Minibinder variants against an Lsr2 family protein

An arginine at the start of an Arg-Gly-Arg loop is the most distinctive residue of the site on this target, an Lsr2 family protein. Variants of an 82-residue, three-helix minibinder were ranked in turn against the best one so far, called the working design. All structures and binding effects described here were computed, and none was measured in an experiment.

Target sequence: MAQKVITTYVDDLTGEASSDISTHSILVDGAGVEIDLTDDNYEKLLELLNPYLHAEGARRVRGTAKGKGKPKGAAGAQNDSSAIRAWAKDNGFEVNDRGRVPASVREAYEKAQ

Starting binder sequence: SNNEYRKDVLASVLKAIGVMKGPVDDWPAIIKIIQDMIAMIENMPPESKEDRADDAINLAVLRGLLDFVQEEYAKRKALLAQ

Modelled complex:
Amino acid sequence: MAQKVITTYVDDLTGEASSDISTHSILVDGAGVEIDLTDDNYEKLLELLNPYLHAEGARRVRGTAKGKGKPKGAAGAQNDSSAIRAWAKDNGFEVNDRGRVPASVREAYEKAQ
Amino acid sequence: SNNEYRKDVLASVLKAIGVMKGPVDDWPAIIKIIQDMIAMIENMPPESKEDRADDAINLAVLRGLLDFVQEEYAKRKALLAQ
């Protein structure tokens, strides 16, 4: 008896089976996901990200050339919202766990350094 | 000025994409996270023109993501009910 195996590729977001599935990489600072998408769903994903891609001051770069940011030489302290929020909580400021840090909190943090 | 703010939103987008690759039962949790992020931004008054622009960009991404995930969740639930 002959056995035939059928391999079907599906879109990782919608479950749609299609012959036009391609694998894409979405990276933020070298970390992210690989995802299988139809052409249409890839375009939809790009449309969700358009506000960032076309933001004032944004620069388009090639995705494979040297990647974004080598980690070498990153010994200095990084100013990021998580460090400011941790300091703010320890110092009695009211802050959210995510999102924008208020200017008054940021200024107080900077003065304390 | 709020580069890390945009990175936090992008990390949530990637997390949502990762959750959508898994079981549909996990999708309501990521939907709530996206909704909570939108509410947090809406409840924090902007302090400058730059803050308004940053909030507008981040909300547009989050609202678009929420709409997409909710629509796909409804489709996935309808298929499971067949």

The first design made S1A at the binder's N-terminus. The starting binder could not be placed reliably on the target, so Ser1 had no known contacts. The substitution was predicted to be neutral and was not kept. Placement remained uncertain.

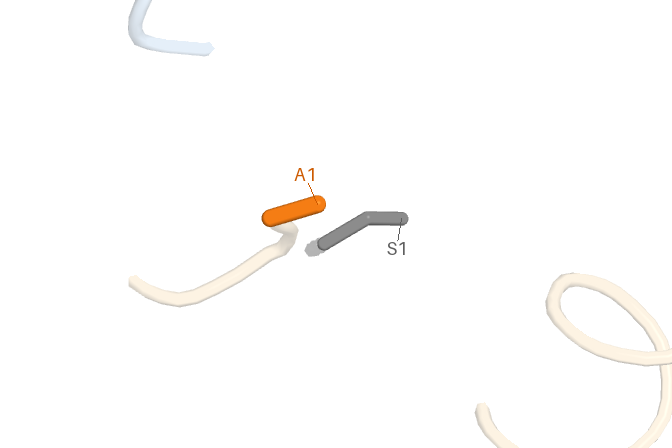
S1A, with the old side chain gray and the new one orange; target residues, blue in the close-ups, are too distant to be drawn here. The close-ups each come from a single predicted structure, whose polar contacts are dashed; some don't hold up in repeat predictions, and the text doesn't count them.

L14I in helix 1 was paired with M40R in helix 2, again at positions without known partners. The design scored about level with the start and was set aside, still lacking a dependable pose.

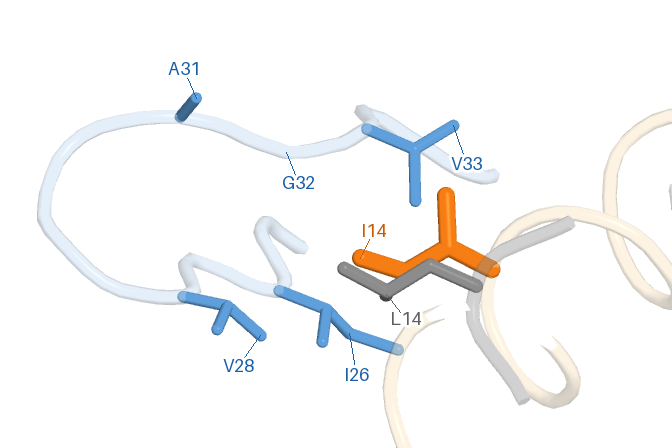
L14I with target Ile26, Val28 and Val33.

D51E and R76K changed two helix 3 residues of unknown contacts while preserving their charges. This pair was predicted to be neutral, left the placement unresolved and was not retained.

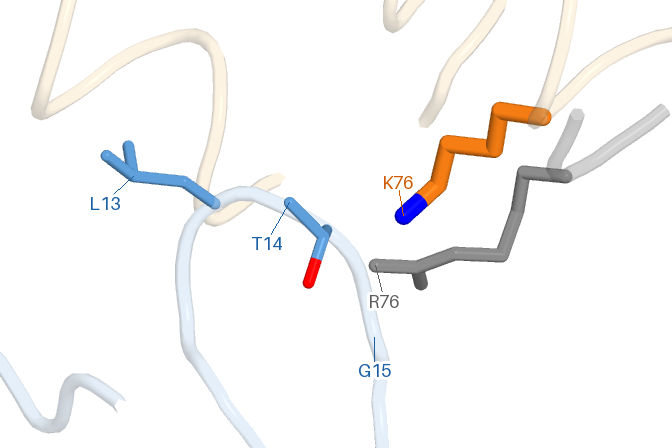
R76K with target Leu13, Thr14 and Gly15.

N2D near the N-terminus came with E72P in helix 3; neither old residue had assignable contacts. The design scored below the start and was dropped. No reliable pose was available to explain this, though proline may have disrupted the helix.

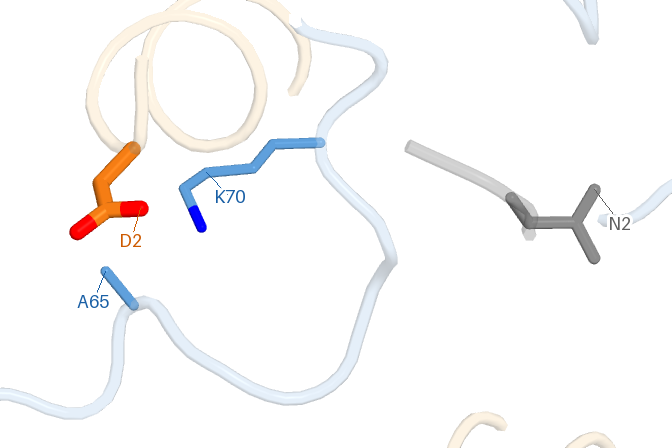
N2D with target Ala65 and Lys70, the old binder laid onto the new pose.

M37F replaced a helix 2 methionine whose contacts were likewise unknown. It was predicted to be beneficial, and this variant became the working design. The binder now had a defined pose, with Phe37 against target Arg98. A flat, rigid ring probably suited the arginine better than a flexible methionine did.

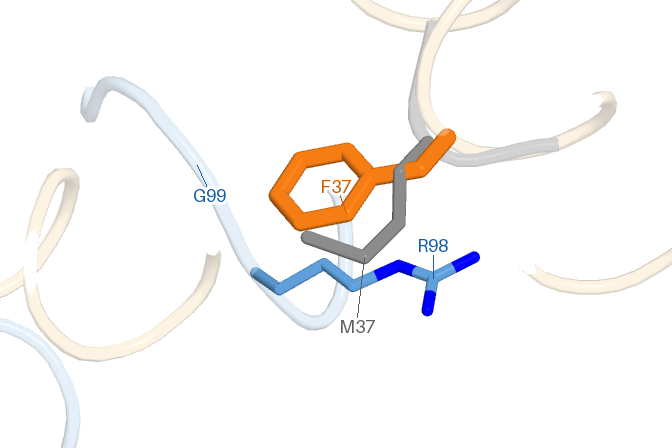
M37F with target Arg98 and Gly99.

F37L and D51T altered the ring beside target Arg98 and a helix 3 aspartate that formed a salt bridge with target Arg100. The pair scored below the working design and was discarded. Placement became uncertain again, plausibly because both holds on the arginine loop were weakened, though their effects could not be separated.

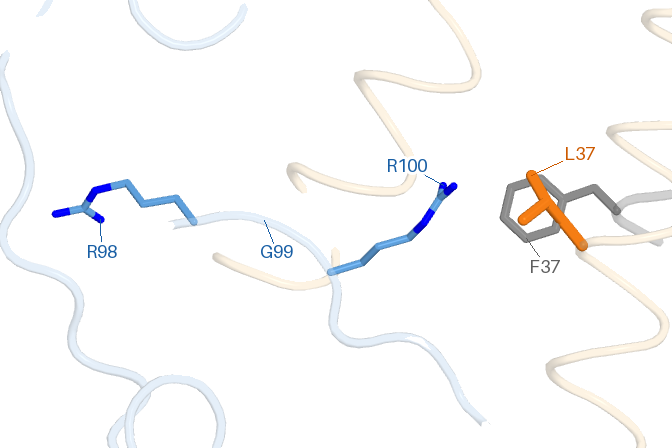
F37L with target Arg98, Gly99 and Arg100.

A60S changed a helix 3 alanine resting against target Pro51. The prediction was neutral, and alanine stayed. Serine only grazed the proline, which suggested that this small contact mattered little.

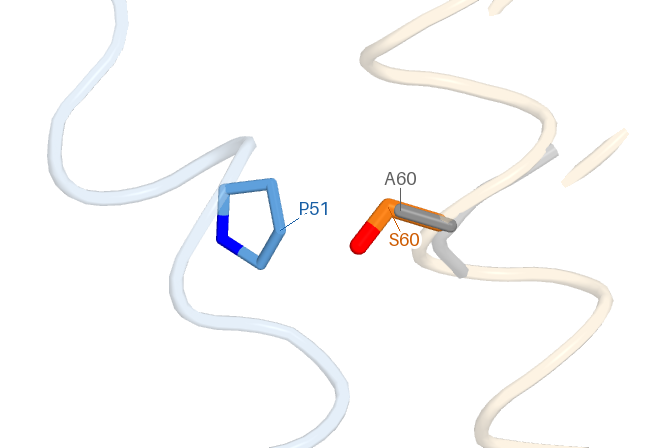
A60S with target Pro51.

D8A and E47D came next. Binder Asp8, in helix 1, lay against target Arg98 and hydrogen-bonded to the backbone of Gly99, while binder Glu47, in a loop, touched target Ala103 and bonded to its backbone. The pair was predicted to be deleterious and was not kept. No trustworthy pose remained. Alanine cannot make a side-chain hydrogen bond, so D8A was a plausible cause, but it was not tested alone.

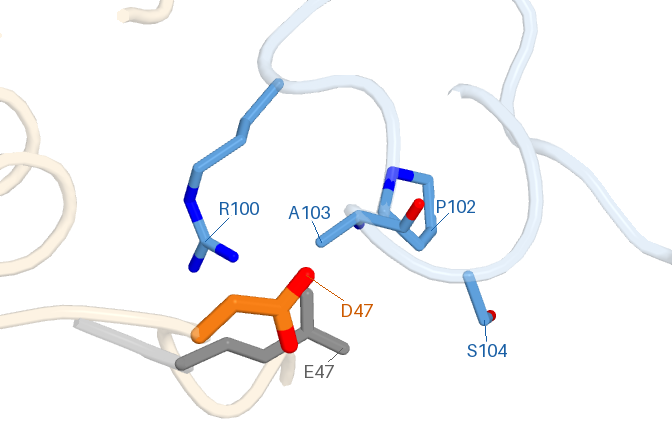
E47D with target Arg100, Pro102 and Ala103, the variant laid onto the earlier design's pose.

I17V shortened a helix 1 residue that touched target Leu13 and Ile35. It scored below the working design, so isoleucine remained. Valine reached both partners, but binder Leu65 lost its contact with target Leu48. The smaller side chain may have filled the hydrophobic patch less well and shifted nearby packing.

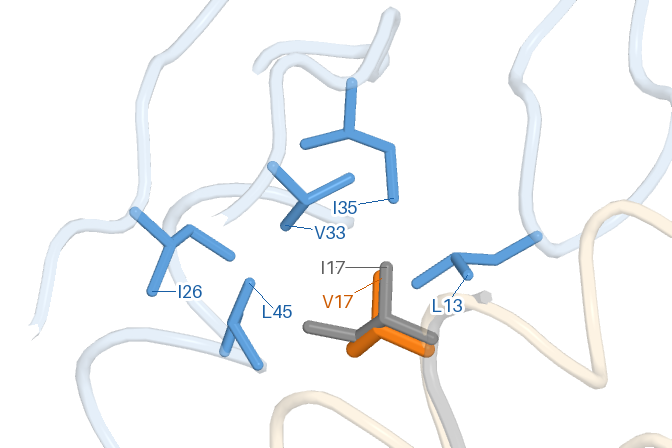
I17V with target Leu13, Val33, Ile35 and Leu45.

E4D was combined with I33D. Binder Glu4, in the N-terminal loop, touched target Ser81 and the like-charged Asp80, and binder Ile33, in helix 2, just brushed target Arg98. The design scored above the working design and replaced it. Asp4 stayed near target Asp80 but hydrogen-bonded to its backbone and to the backbone and side chain of Ser81, and touched target Asn79. Asp33 made a salt bridge and a backbone hydrogen bond with target Arg98. Either set of polar contacts could have explained the gain.

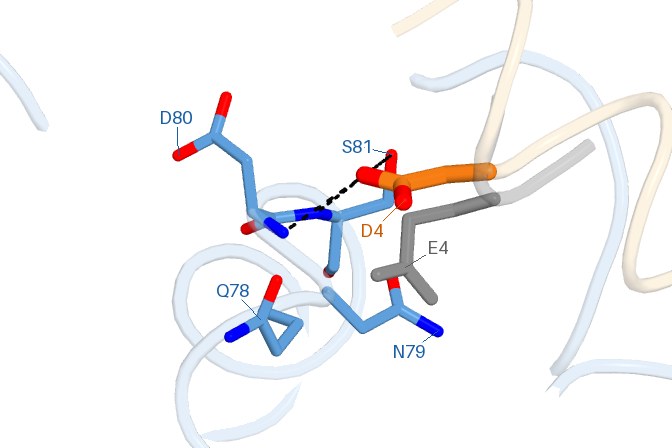
E4D with target Asn79, Asp80 and Ser81.

M44Q changed a loop methionine that lay against target Arg100 and bonded to it through the backbone, while R52K changed a helix 3 residue with no lasting target contact. Together they were predicted to be neutral and were not adopted. Gln44 kept those contacts and added hydrogen bonds to target Asn96 and the Arg100 backbone, which perhaps only repaid the cost of removing water from the amide.

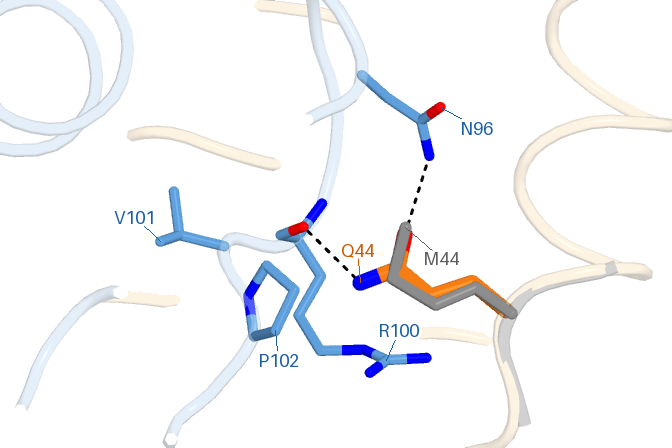
M44Q with target Asn96, Arg100 and Pro102.

M40A and M44E replaced the helix 2 methionine touching target Asn96 and Arg98 and the loop methionine on target Arg100. This design scored below the working design and was dropped. Ala40 made only a backbone hydrogen bond to Asn96. Glu44 bonded to Asn96 and kept the backbone bond to Arg100, but leaned on target Pro102 instead. Binder Asp8 lost its hold on target Arg98 and Gly99, and binder Leu14 traded target Val28 for Val33. Thinner packing around the arginines was a likely cause.

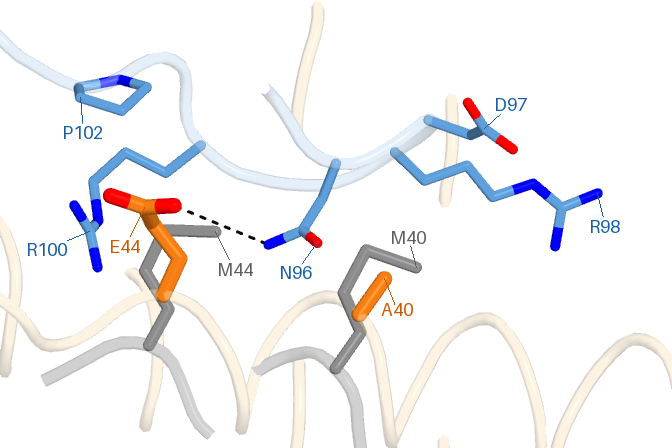
M44E and M40A with target Asn96, Arg98, Arg100 and Pro102.

L65I and E72G were made in helix 3, where Leu65 touched target Leu48 and Glu72 touched target Thr14. The pair was predicted to be beneficial and was carried forward. Ile65 still met Leu48, and Gly72 only skimmed target Leu13 and Thr14. Binder Lys21 turned a simple contact with target Asp12 into a salt bridge, binder Trp27 reached target Leu13, and binder Ile17 exchanged Leu13 for target Val33. Removing a glutamate may have let this acidic target loop settle better, although neither substitution was isolated.

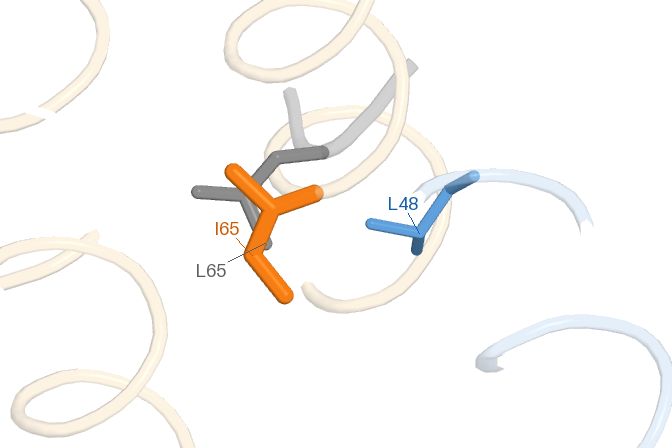
L65I with target Leu48.

F37V and F68E replaced two rings: Phe37 on target Arg98 and Gly99, and Phe68, in helix 3, among target Leu13, Lys44, Leu45 and Leu48. The design scored far below the working design and was discarded. Val37 retained only Arg98, and Glu68 only Lys44 and Leu48. Binder Asp4 and Asp8 also lost contacts, while binder Ile17 and Met20 gained some. Placing a charge among leucines and shrinking the side chain at the arginine loop may both have been costly.

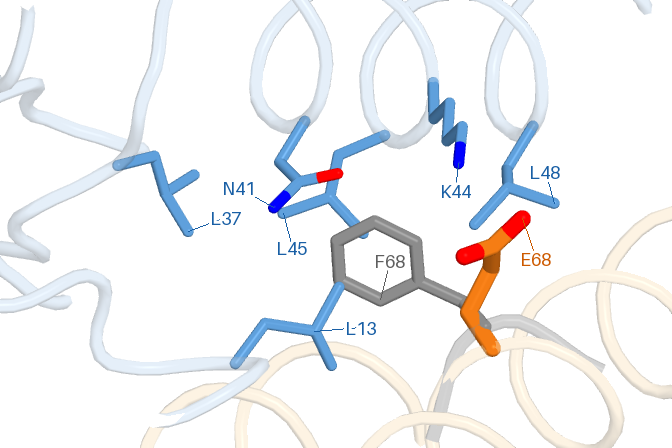
F68E with target Leu13, Lys44, Leu45 and Leu48.

R6Y and R76H changed a helix 1 arginine lying on target Tyr52 and a helix 3 arginine that touched target Thr14 and hydrogen-bonded to the backbones of Asp12 and Leu13. The prediction was deleterious, so both arginines stayed. Tyr6 still met Tyr52. His76 kept Leu13 and Thr14 and reached target Gly15 but lost the bond to Asp12, possibly because histidine is shorter and has fewer donors.

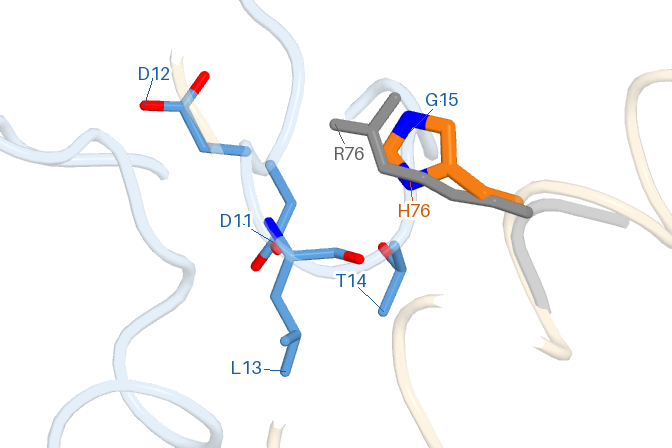
R76H with target Asp12, Leu13, Thr14 and Gly15.

E47T replaced the loop glutamate that bonded to the backbone of target Ala103. It scored on a par with the working design and was not taken up. Thr47 had no persistent partner and binder Asp4 let go of target Ser81, while binder Asn3 gained contacts with target Arg100 and Val101. The glutamate's bond appeared to be dispensable or readily offset.

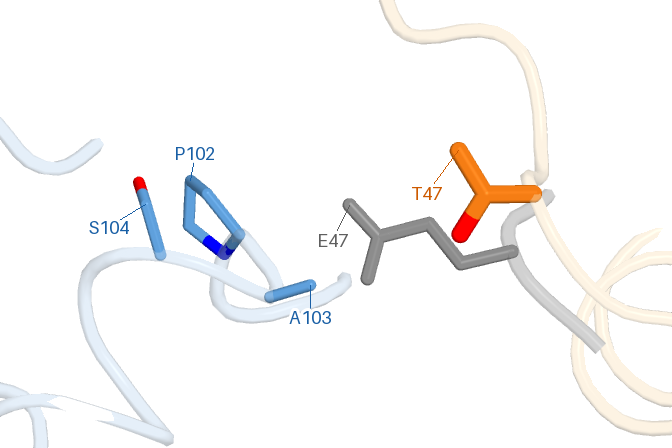
E47T with target Pro102, Ala103 and Ser104.

I17L changed the helix 1 isoleucine, by then in contact with target Val33, Ile35 and Leu45. It scored above the working design and was kept. Leucine held the same partners, and new contacts formed nearby: binder Leu14 with target Gly32, binder Met20 with target Ile35, and a salt bridge from binder Lys21 to target Asp36. Given the valine result, this patch probably favored a full-sized aliphatic side chain that branched farther from the backbone.

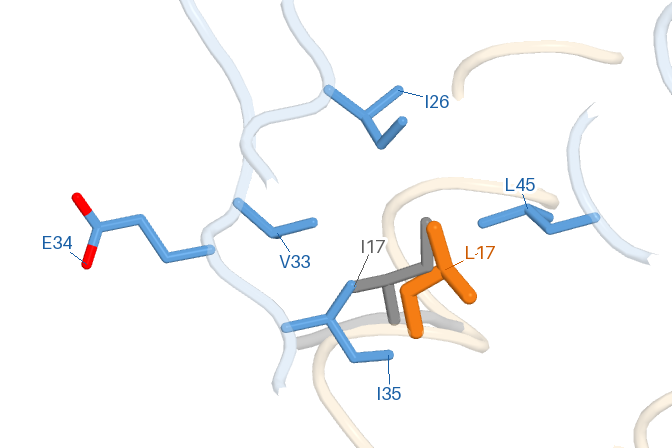
I17L with target Ile26, Val33, Ile35 and Leu45.

That design was the best overall. It carried E4D, I17L, I33D, M37F, L65I and E72G, scored far above the start and had a confidently predicted interface.

Final binder sequence: SNNDYRKDVLASVLKALGVMKGPVDDWPAIIKDIQDFIAMIENMPPESKEDRADDAINLAVLRGILDFVQEGYAKRKALLAQ

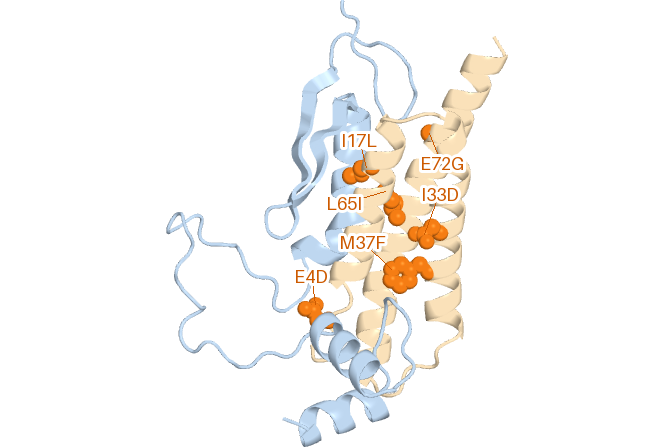
The whole final complex, with the target pale blue, the binder pale orange and side chains that differ from the start as orange spheres.

At the target's Arg98-Gly99-Arg100 loop, the predictions favored an aromatic ring at binder position 37, supported by acidic side chains at 8, 33, 51 and 55 and long uncharged ones at 40 and 44. Of these, only Phe37 was tested by itself. On the target's hydrophobic face, they favored leucine over isoleucine, and isoleucine over valine, at binder position 17. The best model also set binder Ile65 and Phe68 against target Leu48, and binder Val9, Leu10, Ile57 and Val61 around target Tyr52. Near target Asp12, it used long basic side chains at binder positions 21 and 76, with glycine at 72.

The predictions argued against shortening binder residue 17. With less certainty, because the substitutions came in pairs, they also disfavored an aliphatic residue at 37, an acid at 68, alanine at 8 or 40, threonine at 51, proline at 72 and histidine at 76. Alanine at 1, threonine at 47 and serine at 60 were tolerated but offered no predicted gain in binding.